# Binder design against a DUF507 domain-containing protein

The target is a DUF507 domain-containing protein from unclassified Nitrospirota.

Target sequence: MRVSRGFVRHAAQLLVGSLQKKGMIEPPGDPGAVAGAVEKAMIDDLSVEDRLNAEVREILKAYEAEIERGRLDYHTLFSKTKQKLARERNLVL

Starting binder: MSKFEKLKRYFDERVFPKYKVRLSDEDWERIYKMAEEFSRRIGRESPEEILKKIAKTLVILLAEFKISSSLVELASEIFKVYDLLYKAEENQ

Folding the sequences together gives this model.
């Protein structure tokens, strides 16, 4: 969260390198390519949540009138909608 | 249902089958105890939030590599990397 994507890359490289050095994983060949796959998967997971938030914002546009009238609480609706979509898509939030 | 049980059920039913991965209940309990100890040491995240991060990283490794150690030992190495991340956060 407060760490950069570059630091996440460094951490992924360190993890893979350590596991290989200790003989805990079977190397597929190039340690750098493998660490890149780990980093990419972590970044892809972060991107999924960003896309999910954008979709929830689009869905909630249909309720703008009711939110303006004070009949619906935006933050409650956002949280519930996001959790519903996450469950339908098998996402851990 | 506890947060731990909800998280475990989610991974067992929704995530691990996609990668043909399975953790025993004993392995889940051992990794959760490690997450509890880690959470106490760091002091700013719940054991369940730590466990979620560990489980996500574990899935990535199991999807990408042939593992020749126990899953608990693999989890221990992942915890060491997260220790670096949390220490880096403290220095910002």

Every structure and outcome here is a computational prediction, not an experimental measurement.

## The ends of the target chain

Problem: Is the variant with Y10→E and K52→D predicted to retain less affinity than the starting binder, our first incumbent?

Solution: Yes, it retains less. Binder Y10, in helix 1, and K52, in helix 3, originally rest against the target's C-terminal V92 and L93, respectively. Short acids plausibly suit these hydrophobic neighbours poorly, but the variant has no reliable pose to confirm that.

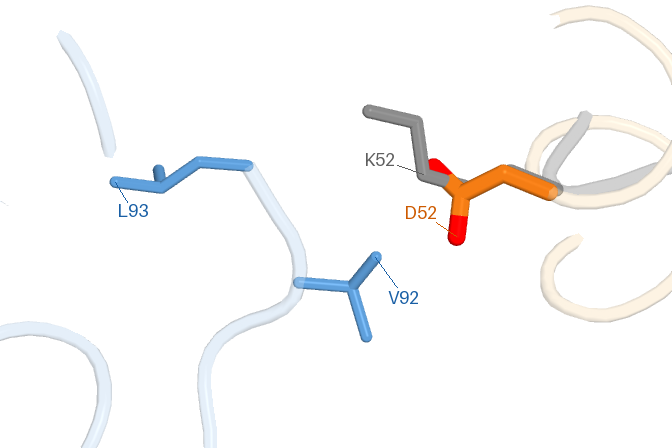
K52→D near target V92 and L93, overlaid on the earlier pose, with the old side chain gray, the new one orange and target residues blue. Each close-up shows one of several predicted models, with close polar atoms joined by dashes; a bond that most other predictions lack is treated as absent in the text.

Problem: Suppose we swap in K52→L and E89→M. Would that upgrade predicted binding?

Solution: No, it is more of a wash. Binder position 52 trades target L93 for V92. Position 89, in helix 4, keeps target R2 and V3 and adds M1 and L46, while binder E77 loses its hydrogen bond to target S18. The wider nonpolar contact brings no net benefit, and the incumbent stays.

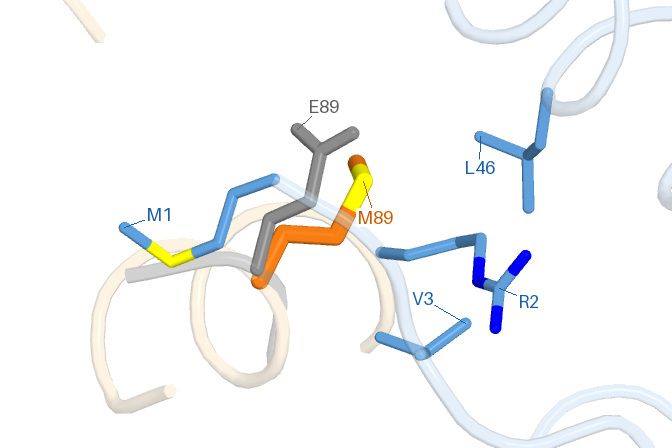
E89→M beside target M1, R2, V3 and L46.

Problem: With L7→I and E89→L, is the binder expected to bind less or more avidly than the incumbent?

Solution: About equally avidly, so neither edit is kept. Binder position 7, in helix 1, has no stable contact either way. L89 lies against target R2 and V3 as glutamate did, suggesting that this contact needs no charge.

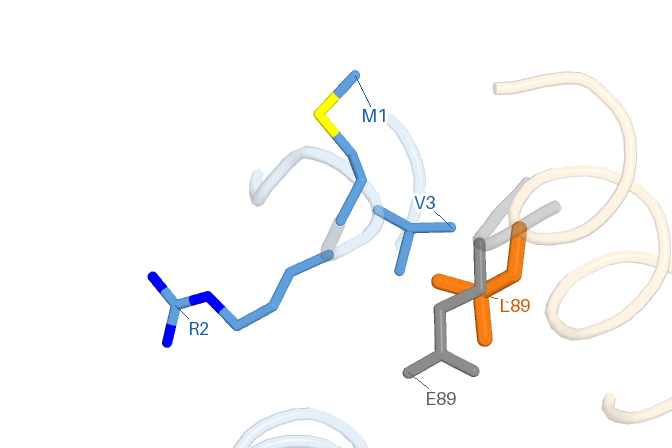
E89→L beside target M1, R2 and V3.

## Helices 3 and 4 and their surroundings

Problem: Is the variant with F11→Y and E77→N a gain or a loss for predicted binding?

Solution: Seemingly neither, and the incumbent stands. Binder position 11, in helix 1, makes no lasting contact. In helix 4, asparagine gives up E77's salt bridge to target K22 and hydrogen bond to S18. It still packs against target L19 and M24 and now hydrogen-bonds to K22, which may compensate.

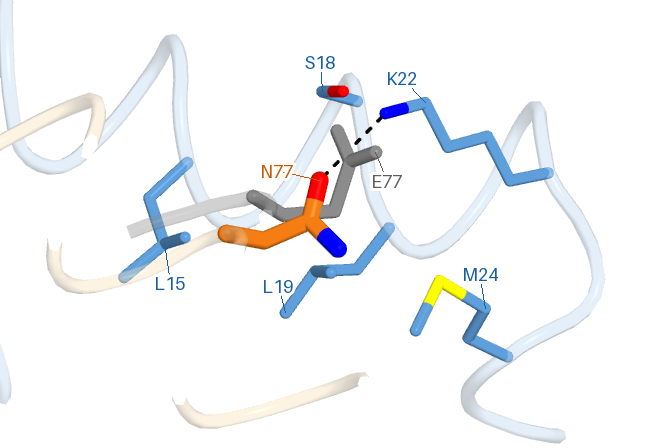
E77→N among target L15, S18, L19, K22 and M24.

Problem: Does K53→R affect how the binder is predicted to bind?

Solution: It seems to: binding improves, and this variant becomes the incumbent. The helix 3 lysine has no stable partner, whereas arginine just grazes target M1. Binder Y86 and E89 also gain contact with M1, and K56 packs against target D45. Arginine's longer reach may help settle the target's N-terminus, since its own light touch explains little.

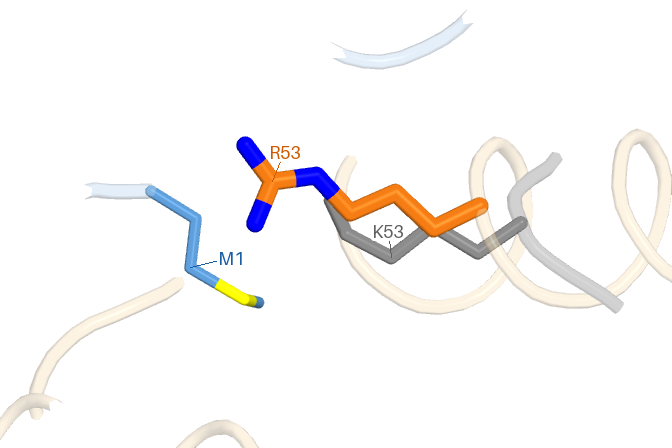
K53→R near target M1.

Problem: Does the variant with K52→Y and E64→V retain less predicted affinity than the incumbent?

Solution: Yes, it retains less and is dropped. Binder K52 now lies against target V92 and L93 and hydrogen-bonds to the L93 backbone; tyrosine keeps only V92. Further along helix 3, V64 packs against target V34, where glutamate only brushed A37 and V38. Losing L93 may matter, but the edits are not separated.

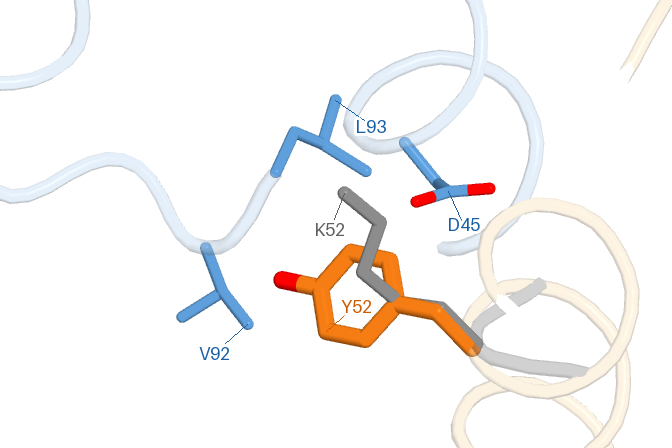
K52→Y near target D45, V92 and L93.

Problem: Would swapping in Q92→D be an upgrade for modelled binding?

Solution: No, it comes out about even and is not kept. The binder's last residue loses its hydrogen bond to the backbone of target R2, and aspartate finds no stable replacement. That bond appears dispensable, perhaps because a chain end is mobile.

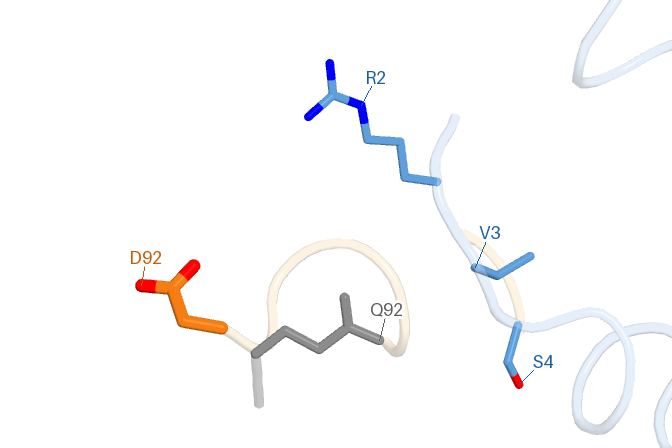
Q92→D near target R2, V3 and S4.

Problem: Is the variant with Y10→M and I78→F predicted to bind less or more avidly?

Solution: Less avidly, so the incumbent remains. Methionine keeps target V92 but loses tyrosine's packing on N90 and its hydrogen bond to that backbone. In helix 4, F78 only skims target L15, which isoleucine packed against. Binder L61 also loses L15, and A88 loses target F7. The ring may fit badly, though either edit could be responsible.

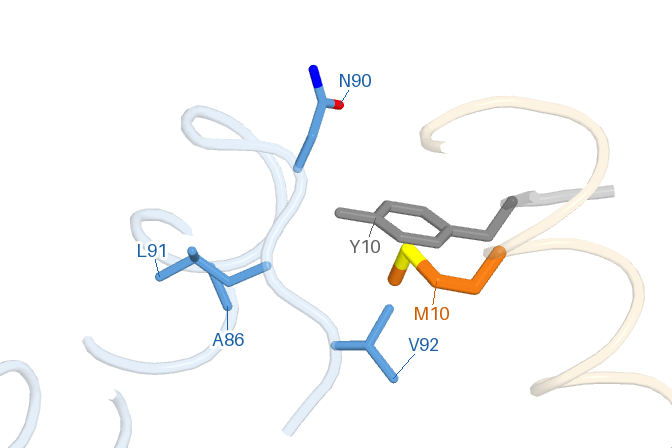
Y10→M beside target A86, N90, L91 and V92.

Problem: Would you expect F11→Q with K56→Y to be a gain or a loss for binding?

Solution: Seemingly a predicted loss, and it is set aside. Binder position 11 still has no stable contact. In helix 3, Y56 packs against target A41 and D45 but cannot form lysine's salt bridge to D45. Binder R53 takes up that pairing, yet I60, L61 and F65 lose target V38, L15 and V16, respectively. The ring may displace this hydrophobic face, or losing F11 may unsettle the binder's fold.

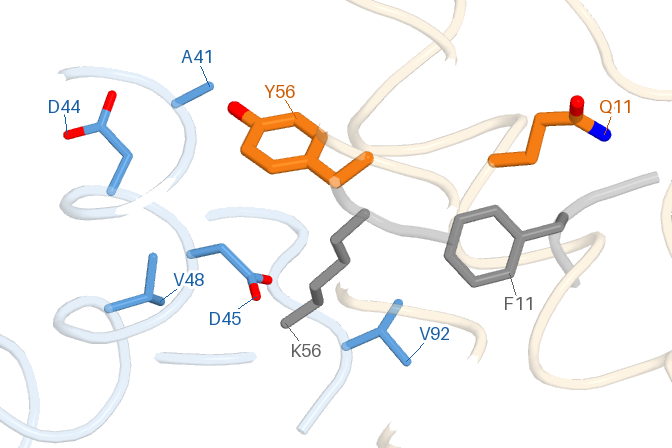
K56→Y, paired with F11→Q, near target A41, D44, D45, V48 and V92.

Problem: Does E89→D change predicted binding?

Solution: It doesn't appear to, and the incumbent stays. The shorter acid preserves both the packing on target M1 and the hydrogen bond to the R2 backbone.

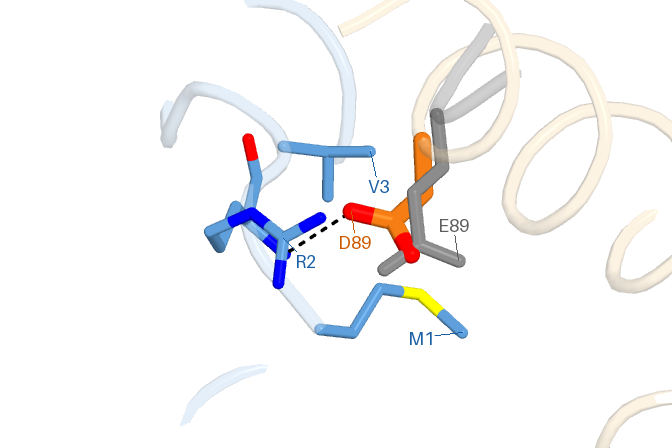
E89→D beside target M1, R2 and V3.

## The loop between helices 3 and 4, and the helices it joins

Problem: Is less affinity predicted for the variant with S68→G and E89→L?

Solution: Yes, less, so it is discarded. In the binder's loop, glycine keeps the backbone hydrogen bond with target M24 but loses serine's packing there and may add flexibility. L89 touches target M1 and V3 but cannot hydrogen-bond to R2 through its side chain. Leucine was tolerated earlier, but that incumbent lacked this bond, so neither edit is cleared.

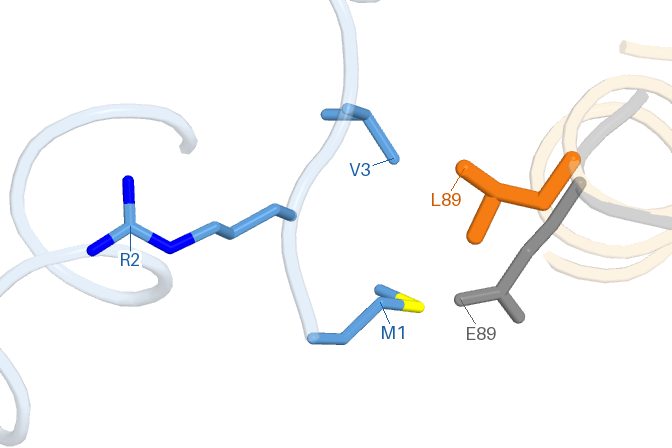
E89→L with target M1, R2 and V3.

Problem: Suppose we introduce F65→I and I67→L. Is that a predicted upgrade?

Solution: Yes, an upgrade, and both loop edits enter the incumbent. Binder I65 keeps target I25 and V34 while giving up V16, P28 and V38. Position 67 only brushes target M24 and I25 either way. Meanwhile binder I60 gains target A37, L61 gains V38, and R53 forms a salt bridge with D45. Removing the ring may let helix 3 seat better, though the credit belongs to the pair.

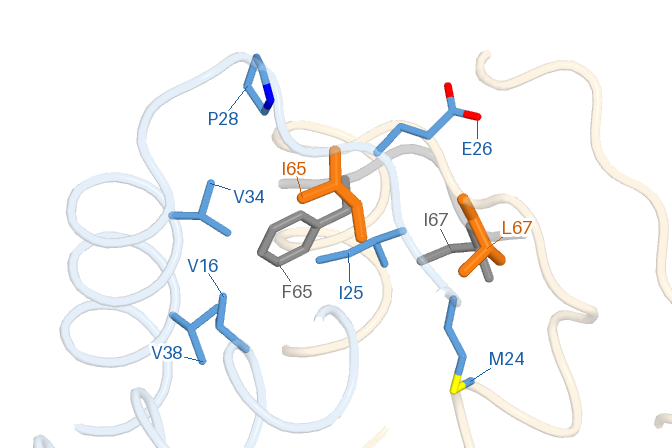
F65→I and I67→L among target V16, M24, I25, E26, P28, V34 and V38.

Problem: Should the variant with E73→I and E77→G bind less or more avidly in the model?

Solution: Far less avidly, and it is rejected. In the incumbent, binder E73 merely grazes target M24, while E77 engages S18, L19, K22 and M24. Glycine removes that side chain and tends to destabilize helices, a likely cause given that asparagine was tolerated. Without a trustworthy pose or separate edits, this remains an inference.

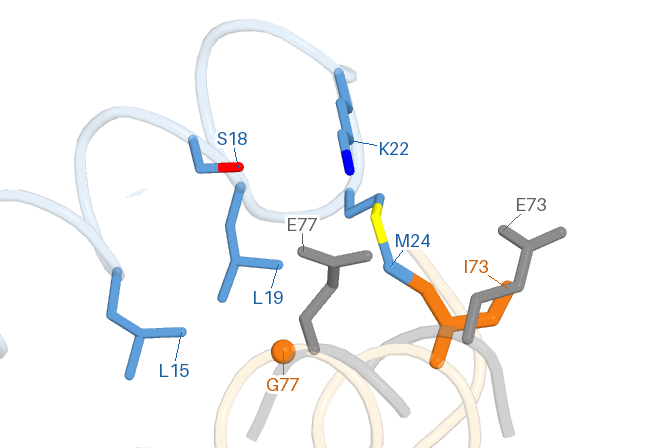
E77→G and E73→I near target L15, S18, L19, K22 and M24.

Problem: Is S68→K with A88→F a gain or a loss for computed binding?

Solution: Seemingly a gain, giving a new incumbent. Binder K68 gives up serine's hydrogen bonds to the target G23 and M24 backbone but keeps its own backbone bond with M24, and it lies along M24, I25 and E26. In helix 4, F88 adds target V3 to alanine's contact with F7. Both cover more surface, and either could be what helps.

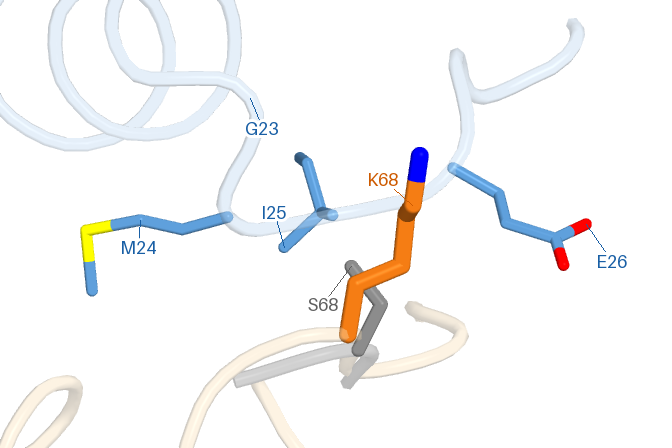
S68→K beside target G23, M24, I25 and E26.

Problem: Does the binder edit E49→K affect predicted binding?

Solution: It doesn't appear to, and it is not kept. This helix 3 glutamate sits near the target's own E49. Lysine turns that like-charge pairing into a salt bridge and touches target L93. The contacts look more favorable and leave the flat outcome unexplained.

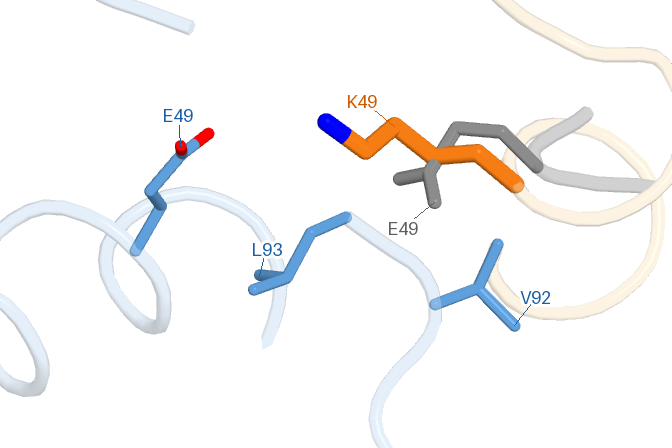
Binder E49→K near target E49, V92 and L93.

Problem: Does the variant with K6→R and I65→A retain less predicted affinity?

Solution: No, it retains about the same, and the incumbent holds. Binder position 6, in helix 1, has no stable contact either way. A65 loses target V34 but keeps I25, suggesting that this loop position needs little bulk.

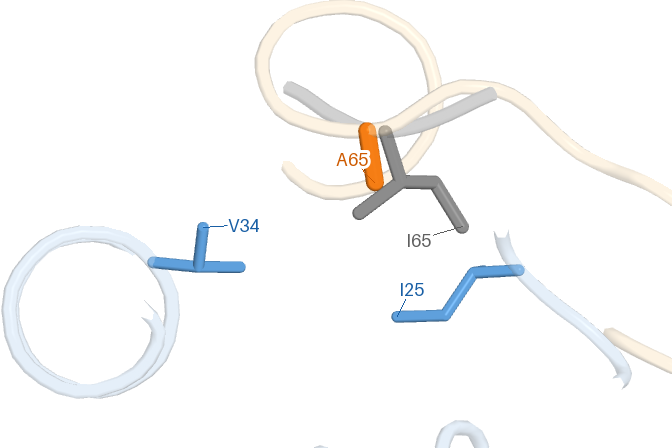
I65→A beside target I25 and V34.

Problem: Would combining E49→K and I65→A upgrade predicted binding?

Solution: No, it is a wash, and neither edit is kept. Binder K49 bridges to target E49 and packs against V92 and L93. A65 again keeps only target I25, and binder R53 loses M1. The gains and losses may offset each other, or all be minor.

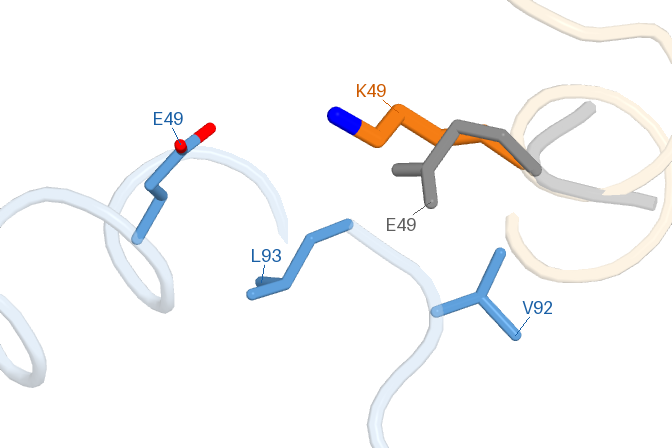
Binder E49→K with target E49, V92 and L93.

## The whole interface

The best design carries K53→R, F65→I, I67→L, S68→K and A88→F. It is predicted to bind far better than the start, with a confidently modelled interface.

Final binder: MSKFEKLKRYFDERVFPKYKVRLSDEDWERIYKMAEEFSRRIGRESPEEILKRIAKTLVILLAEIKLKSSLVELASEIFKVYDLLYKFEENQ

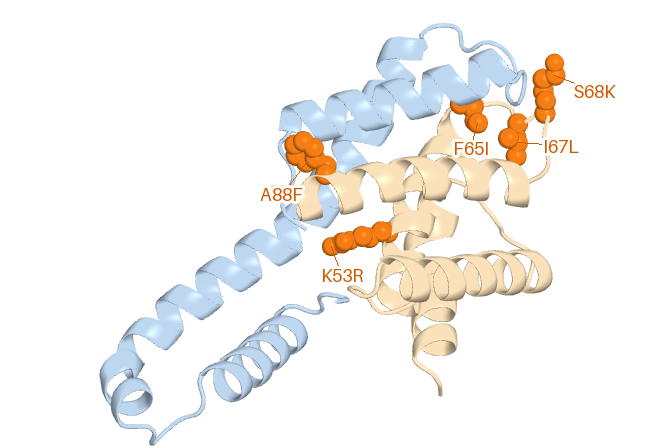
The final complex, with the target pale blue, the binder pale orange and side chains that differ from the start as orange spheres.

The predictions favor a hydrophobic face across two binder helices. In helix 3, I60 and L61 cover target L15, L19, A37, V38 and A41. In helix 4, L74, I78, V81, L85 and F88 run from target L19 to F7 and V3. Most of these positions are never varied, so their role is inferred from contacts.

Around that face, the models favor positive R53 and K56 toward target D45, a polar side chain at 77 toward target K22, and Y10 against target V92. The binder's loop pairs its backbone with target M24 and E26, and does well with a small or medium aliphatic residue at 65 and lysine at 68. Position 89 accepts either acid, while reversing the charge at binder 49 brings no predicted gain.

The predictions caution against glycine at 68 or 77, aromatic rings at 52, 56 or 78, and acids at 10 and 52, although each warning comes from edits made in pairs.